# A helical minibinder against a DRTGG domain-containing protein

An arginine stands out from one helix of this binding site, with a long stem for side chains to lean on and a charged tip for polar partners. It belongs to a DRTGG domain-containing protein from Bacillota, which a 94-residue minibinder meets with its first and fourth helices. The structures and the changes in binding described here are all computed, and none is measured.

Target sequence: MLVKEVIDLLNAREIYIANKDVYDKNYDKAFASDLMSDALALLKDESDEILFITGLANVQSLRTAEVLDIDTILFVRGKPLDMSIVDMAKDLEINLFQTDATMFEACGKLYEAGMRR

Starting binder: SLAAMKALLQKEIIEIIIIAFSLVDSPRGAPEKVSALIKALKKNKKDIGNPELSRLIDDYIRKLKASGYPGMVKHSLQFINKLIDILRKIMNSN

The predicted pose of the binder on its target:
């Protein structure tokens, strides 16, 4: 699924774009969690590109993405993002998107559209 | 970037971060998590032999033993950040 399609499906906002090539990037897999230990444990051996979906709007999500070599995070529930989160995303070259959708709505729409994990 | 680190100790470092985040995520089983974390930290310190990392690990172990759960959360978040920063330096230094 292209990131452009994710944006349209979820009415997502672009918080920070590290690389414009992300709009043409295809993600077949997504992972949704608010528990960083679960994301790390389940994705540590993952080699595919993962769209990381979380409601945890803090630096922990960026550090988890960094460790997992994930380049794109979708924040749910319209959580406000402090400038420190945006600054860290710039330093780590991680794309940040935001949707007002709940975790359940976002995951349901993406799964129906063909996203898996 | 951290996934590009040498495989030598990458698995051990990720396991340390997993345990540290599991402590942050929930107080449930905190005594067991702290015990597992200290064991993993001591093993990693011995295996890597990096002085800056060794000092960070010693400081973190001391703080974990001296703190109640809210302090454990604070110190664990600080440790994870500093650990990742040190590893980036090691990867960049050749």
């Amino acid at each position: 699924m292209l990131v452009k399609e994710v944006i349209d499906l979820l009415n997502a906002r672009e918080i920070y774009i590290a690389n414009k090539d992300v709009y043409d990037k295809n993600y077949d897999k997504a992972f949704a969690s608010d528990l960083m230990s679960d994301a790390l444990a389940l994705l540590k051996d993952e080699s595919d590109e993962i769209l990381f979906i979380t409601g945890l709007a803090n630096v922990q999500s960026l550090r988890t993405a960094e460790v997992l070599d994930i380049d794109t995070i979708l924040f749910v529930r319209g959580k406000p993002l402090d400038m420190s989160i945006v600054d860290m995303a710039k330093d780590l070259e991680i794309n940040l998107f935001q949707t007002d959708a709940t975790m359940f709505e976002a995951c349901g729409k993406l799964y129906e559209a063909g996203m898996r994990r | 970037s951290l996934a590009a680190m040498k495989a030598l100790l990458q698995k051990e470092i990720i396991e340390i971060i997993i345990i540290a985040f599991s402590l942050v995520d929930s107080p449930r089983g905190a005594p067991e998590k702290v015990s597992a974390l200290i064991k993993a930290l001591k093993k990693n310190k011995k295996d890597i032999g990096n002085p800056e990392l060794s000092r960070l690990i010693d400081d973190y172990i001391r703080k974990l033993k001296a703190s109640g759960y809210p302090g454990m959360v604070k110190h664990s978040l600080q440790f994870i950040n500093k650990l990742i920063d040190i590893l980036r330096k090691i990867m960049n230094s050749n």

Each variant is compared with the parent sequence, meaning the best binder so far.

## Arginine in place of Ile84

This mutation is predicted to be very harmful. Ile84, on binder helix 4, rests against the target's Arg63 and Val67, and with arginine there the binder has no reliable placement. A positive charge probably sits poorly between another arginine and a nonpolar valine.

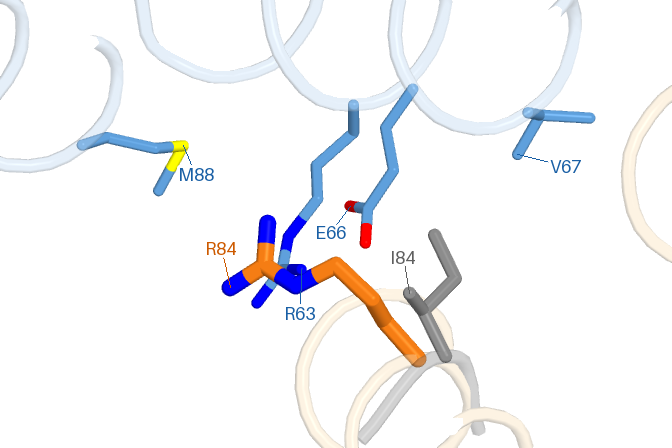
Arginine (orange) in place of Ile84 (gray), overlaid on the parent's pose, with target Arg63, Glu66, Val67 and Met88 in blue. Dashes in these pictures mark polar contacts in a single prediction; the text counts only contacts that most of the models share.

## Isoleucine in place of Leu2

The prediction hardly moves. This position lies at the start of helix 1, where neither isomer keeps in contact with the target, and Leu2 stays.

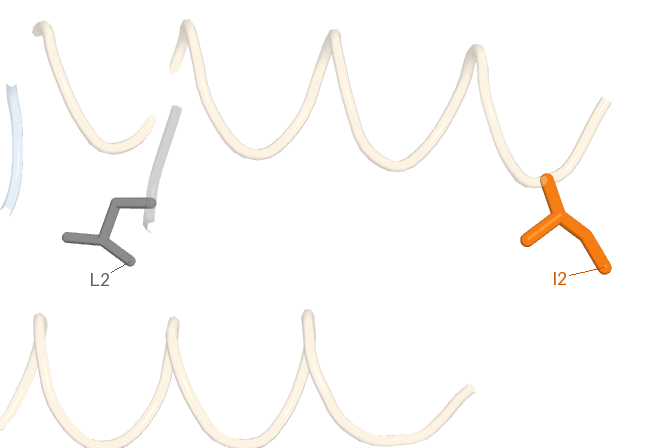
Isoleucine in place of Leu2, with no target residue near enough to draw.

## Phenylalanine, alanine and lysine in place of Asp25, Asn81 and Arg88

The triple variant comes out far behind in the prediction. In the parent sequence, Asp25 on helix 1 hydrogen-bonds to target Ser37, while on helix 4 Asn81 hydrogen-bonds to target Arg63 and Arg88 pairs with target Glu66. The variant cannot be placed with confidence. Phenylalanine and alanine offer no side-chain hydrogen bonds, but this result alone cannot divide the blame.

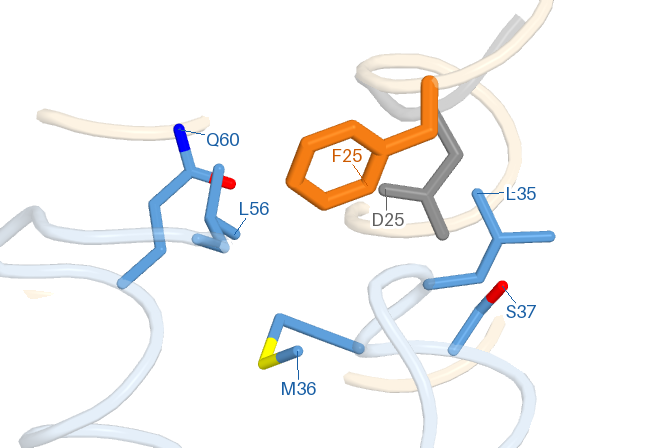
Phenylalanine in place of Asp25, overlaid on the parent's pose near target Leu35, Met36, Ser37 and Gln60.

## Isoleucine in place of Asp25

The modelled interaction gets much weaker. Asp25 touches target Leu35 and hydrogen-bonds to both the backbone and the side chain of Ser37, where a target loop runs into a helix. Isoleucine cannot supply those bonds, which may be why no convincing complex forms.

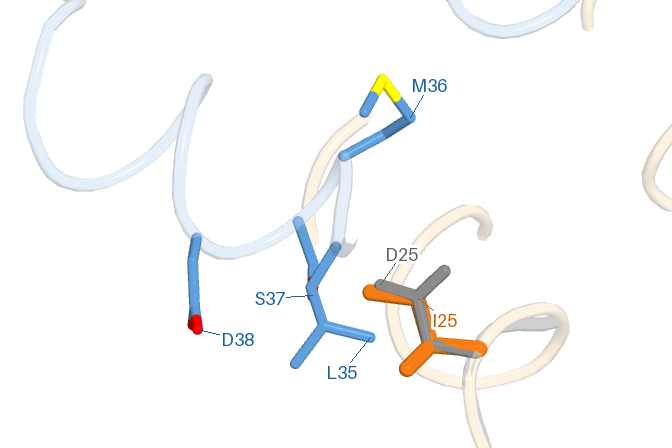
Isoleucine in place of Asp25, overlaid on the parent's pose beside target Leu35, Met36, Ser37 and Asp38.

## Serine, alanine and valine in place of Ile18, Ile84 and Ile86

Together these are predicted to do severe harm. Ile18 on helix 1 covers target Leu40 and Ala41, Ile84 covers target Arg63 and Val67, and Ile86 has no lasting partner on the target. Shrinking nonpolar side chains on both contact helices plausibly removes too much buried surface, and the binder's position becomes uncertain.

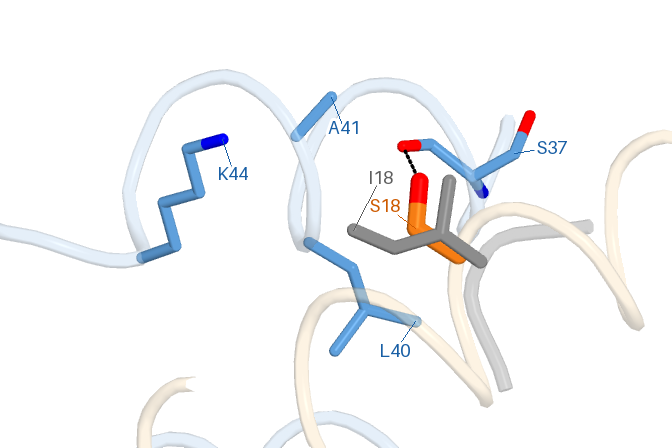
Serine in place of Ile18, with target Ser37, Leu40, Ala41 and Lys44.

## Histidine in place of Ser1

This one is predicted to be harmless. Neither residue engages the target from the binder's N-terminal loop, and the mutation is not kept.

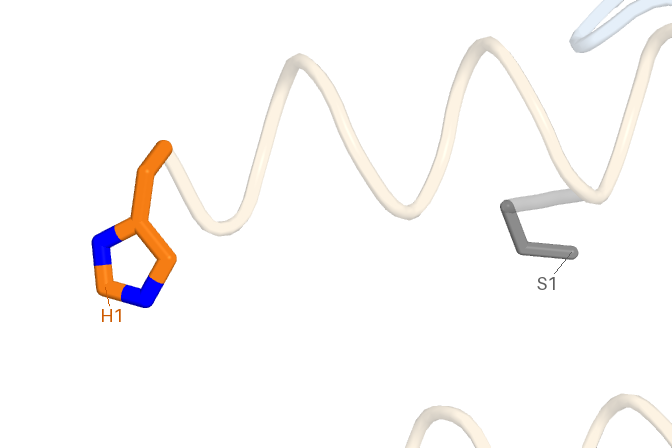
Histidine in place of Ser1, with no target residue within drawing range.

## Glutamate in place of Gln78

The variant comes out level in the prediction. Although position 78 is on helix 4, neither the amide nor the acid holds a contact with the target. The starting binder remains the parent sequence.

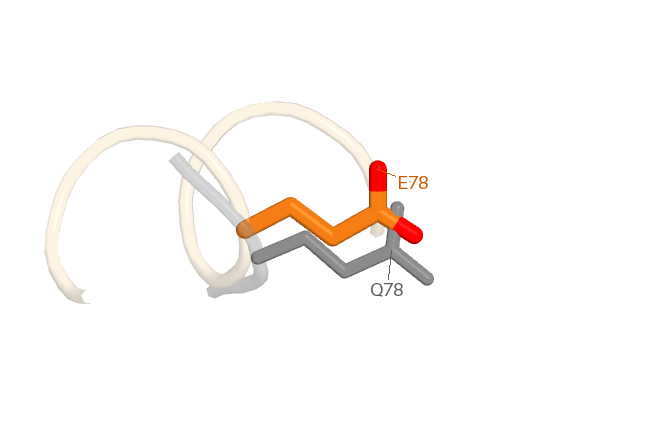
Glutamate in place of Gln78, with no target residue close enough to show.

## Leucine in place of Asp25

Leucine falls far behind in the prediction, leaving the binder without a dependable position. It is close to aspartate in shape but cannot hydrogen-bond to target Ser37, so the missing carboxylate is the likely cause.

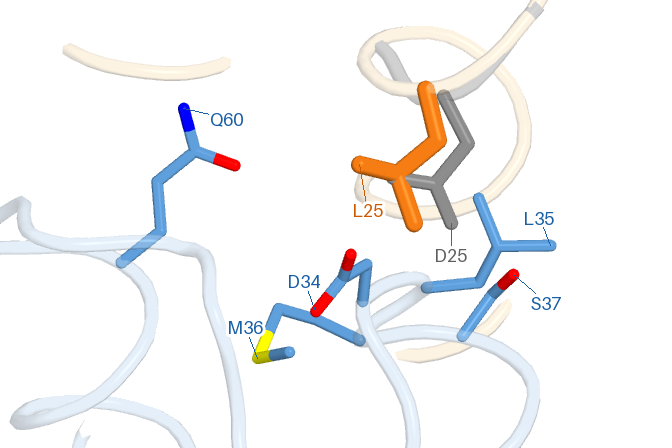
Leucine in place of Asp25, overlaid on the parent's pose near target Asp34, Leu35, Met36, Ser37 and Gln60.

## Proline in place of Arg88

The modelled interaction is essentially unchanged. The salt bridge to target Glu66 disappears and nothing replaces it, so it seems to contribute little. Proline usually disrupts a helix, but may be tolerated this near the end of the chain. Arg88 stays.

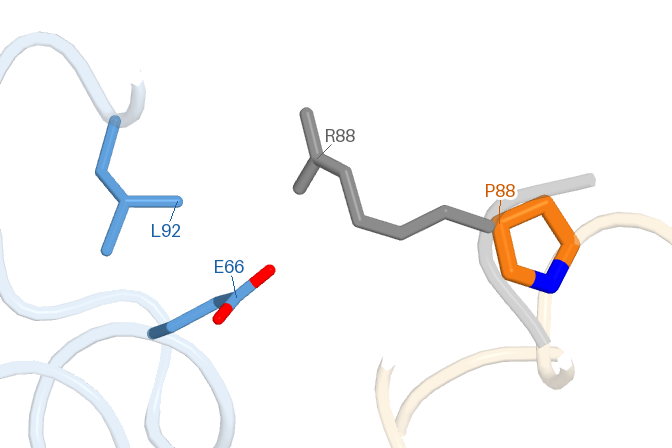
Proline in place of Arg88, with target Glu66 and Leu92.

## Glutamate in place of Asp25

The modelled interaction gets much stronger. Glutamate keeps the contacts with target Leu35 and Ser37 and adds a hydrogen bond to the backbone of Met36. Backbone amides in a helix's first turn are natural partners for a carboxylate, and the extra methylene probably helps it reach them. Binder Ile17 also settles against target Leu40. This variant becomes the parent sequence.

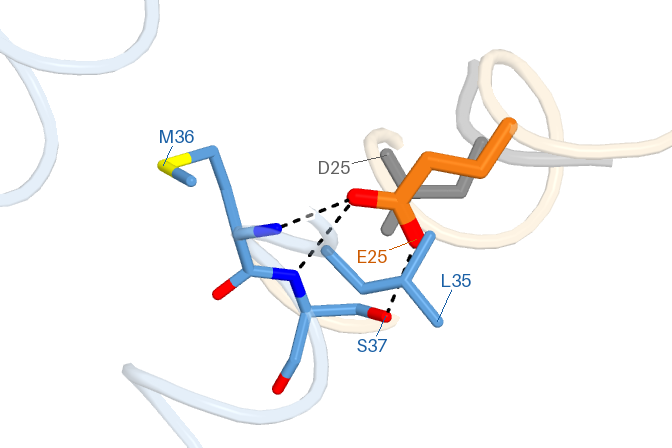
Glutamate in place of Asp25, with target Leu35, Met36 and Ser37.

## Glutamate in place of Phe21

This mutation is predicted to be severely harmful. From helix 1, the ring of Phe21 lies across target Met36, Ser37, Leu40 and Gln60. Glutamate would trade that broad nonpolar cover for a partly buried charge, which may explain why no well-defined complex emerges.

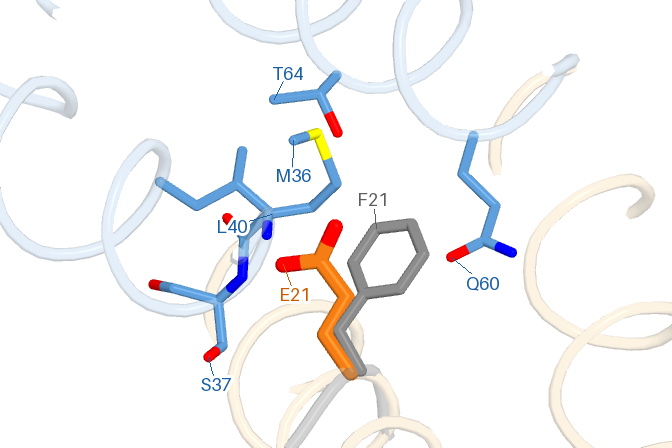
Glutamate in place of Phe21, overlaid on the parent's pose among target Met36, Ser37, Leu40, Gln60 and Thr64.

## Arginine in place of Gln10

Arginine comes out ahead in the prediction. Gln10, on helix 1, hydrogen-bonds to the backbone of target Val67, and arginine reaches the backbone of target Lys44 as well. Its length and several donor groups seem suited to bridging carbonyls on two target helices. Arg10 is carried forward.

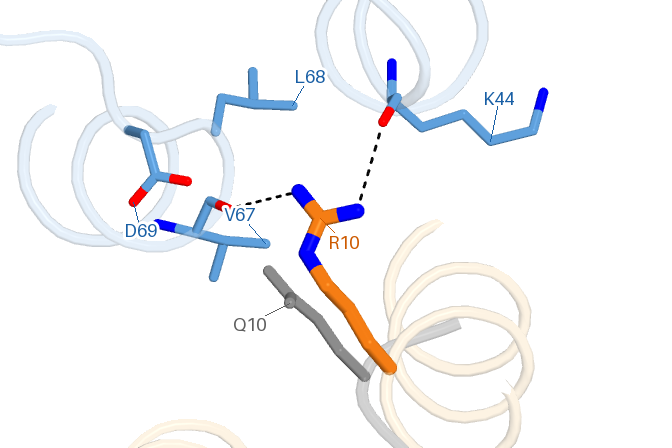
Arginine in place of Gln10, with target Lys44, Val67, Leu68 and Asp69.

## Asparagine in place of Ile18

Here the modelled interaction gets weaker. Asparagine still touches target Leu40 but loses Ala41, and binder Ile14 parts from target Lys44. New contacts elsewhere, including a salt bridge from Arg10 to target Asp69, do not compensate. A polar amide is probably a poor cover for this nonpolar patch, and Ile18 stays.

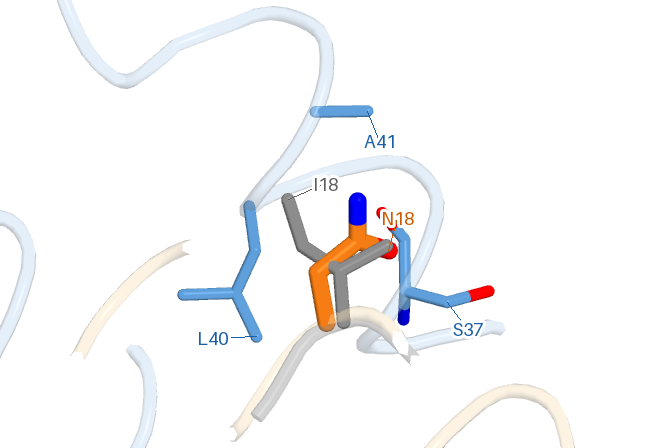
Asparagine in place of Ile18, with target Ser37, Leu40 and Ala41.

## Methionine, glutamine and leucine in place of Ile17, Phe21 and Glu25

The combination is predicted to be very harmful. Met17 extends from target Leu40 to Val67, but Gln21 gives up Leu40 while hydrogen-bonding to target Gln60, and Leu25 touches only target Leu35. Losing the ring and the carboxylate is the likely cost, given the earlier variants, though the three effects are not separated here.

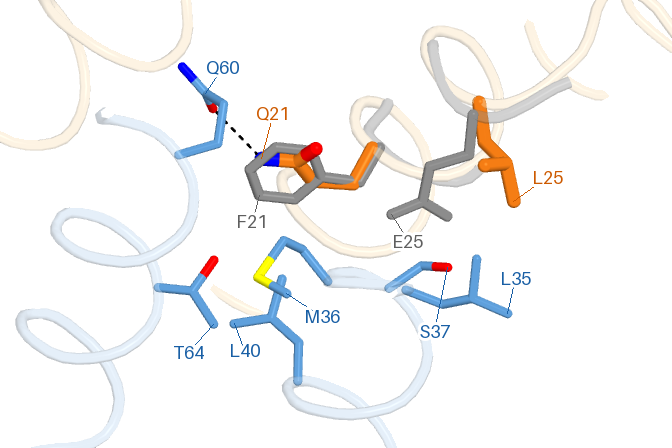
Glutamine in place of Phe21 and leucine in place of Glu25, with target Leu35, Met36, Ser37, Leu40 and Gln60.

## Valine in place of Ile13, and methionines in place of Ile17 and Ile84

These three together are predicted to be helpful. Ile17 reaches only target Leu40, whereas Met17 also meets Arg63 and Val67. Met84 adds target Glu66 to the isoleucine's partners, and Val13 just grazes target Val67, where Ile13 has no lasting contact. Binder Arg10 now pairs with target Asp69, and binder Ile80 leans on Arg63. The flexible methionines may fill the interface more fully, but no single mutation can take the credit. All three enter the parent sequence.

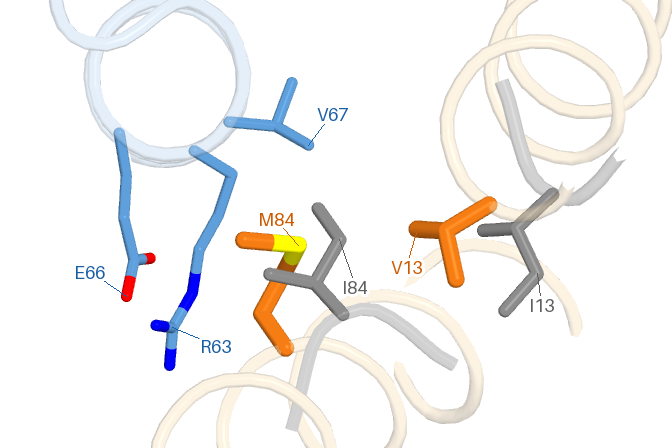
Methionine in place of Ile84 and valine in place of Ile13, with target Arg63, Glu66 and Val67.

## Alanine in place of Arg88

Alanine is predicted to be harmless. Arg88 pairs with target Glu66 but also sits near the positive charge of target Arg63, while alanine merely brushes Glu66. The lost attraction and repulsion may roughly cancel. The parent sequence is unchanged.

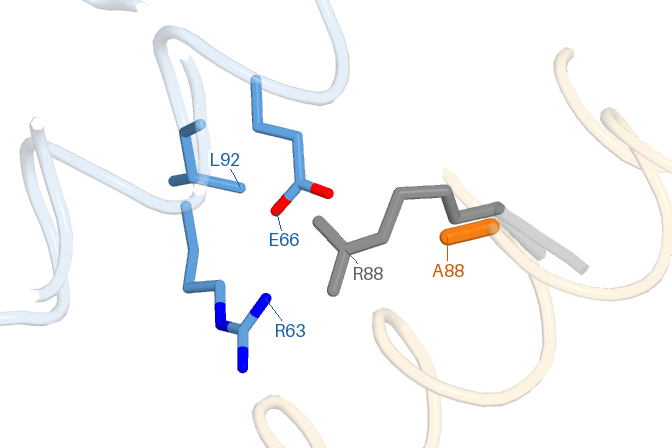
Alanine in place of Arg88, with target Arg63, Glu66 and Leu92.

## Leucine in place of Glu25

This variant comes out behind in the prediction. Leucine still rests on target Leu35, but the hydrogen bonds to Met36 and Ser37 vanish, and binder Phe21 slips off target Ser37. Packing alone appears to be no substitute for the carboxylate, and Glu25 stays.

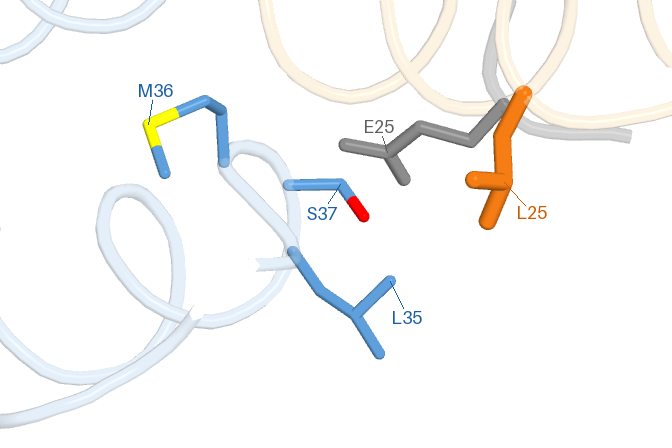
Leucine in place of Glu25, with target Leu35, Met36 and Ser37.

## Alanine, glutamate and leucine in place of Ser35, Gln78 and Met84

The modelled interaction stays about the same. Binder positions 35, on helix 2, and 78 hold no contact with the target before or after. Leu84 covers target Arg63, Glu66 and Val67 as methionine does, although binder Ile80 loses touch with Arg63. Either nonpolar side chain seems to serve, and the mutations are not kept.

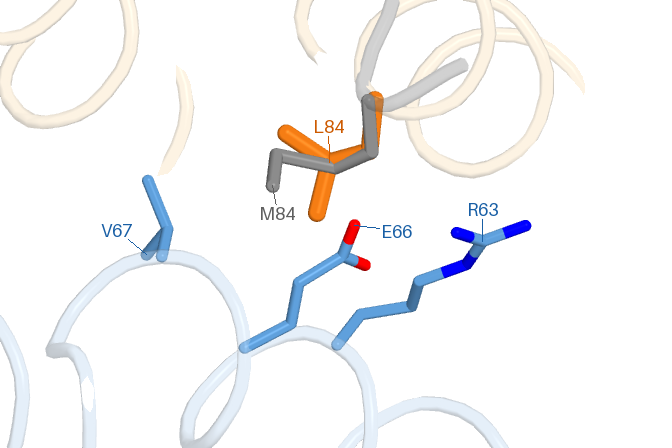
Leucine in place of Met84, with target Arg63, Glu66 and Val67.

## What this target wants from a binder

The best design carries the new residues Arg10, Val13, Met17, Glu25 and Met84. It comes out far ahead of the starting binder in the prediction, with a confidently modelled interface.

Final binder: SLAAMKALLRKEVIEIMIIAFSLVESPRGAPEKVSALIKALKKNKKDIGNPELSRLIDDYIRKLKASGYPGMVKHSLQFINKLMDILRKIMNSN

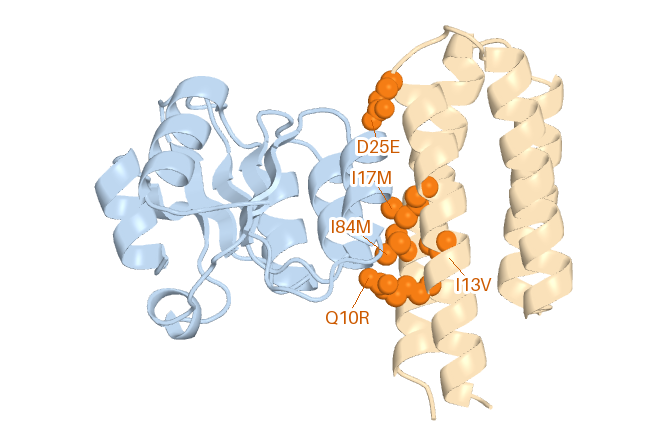
The final complex, with the target pale blue, the binder pale orange and the side chains that differ from the start as orange spheres.

The predictions favor a nonpolar core with a polar anchor at each end. In the core, binder Phe21 and Ile18 cover the target helix around Leu40, while Met17 and a methionine or leucine at position 84 cover target Arg63 and Val67. Binder Asn81 and Asp85 meet that arginine's charged tip, though neither is tested alone. At one end, position 25 does best with an acid, glutamate more than aspartate, bonded to target Met36 and Ser37. At the other, arginine at position 10 reaches the backbone of target Val67 and the charge of Asp69.

The predictions disfavor a nonpolar residue at binder position 25, an acid at 21, an arginine at 84 and a small polar side chain at 18. Binder positions 1, 2, 78 and 88 tolerate the single mutations tried there, even when that costs the salt bridge to target Glu66.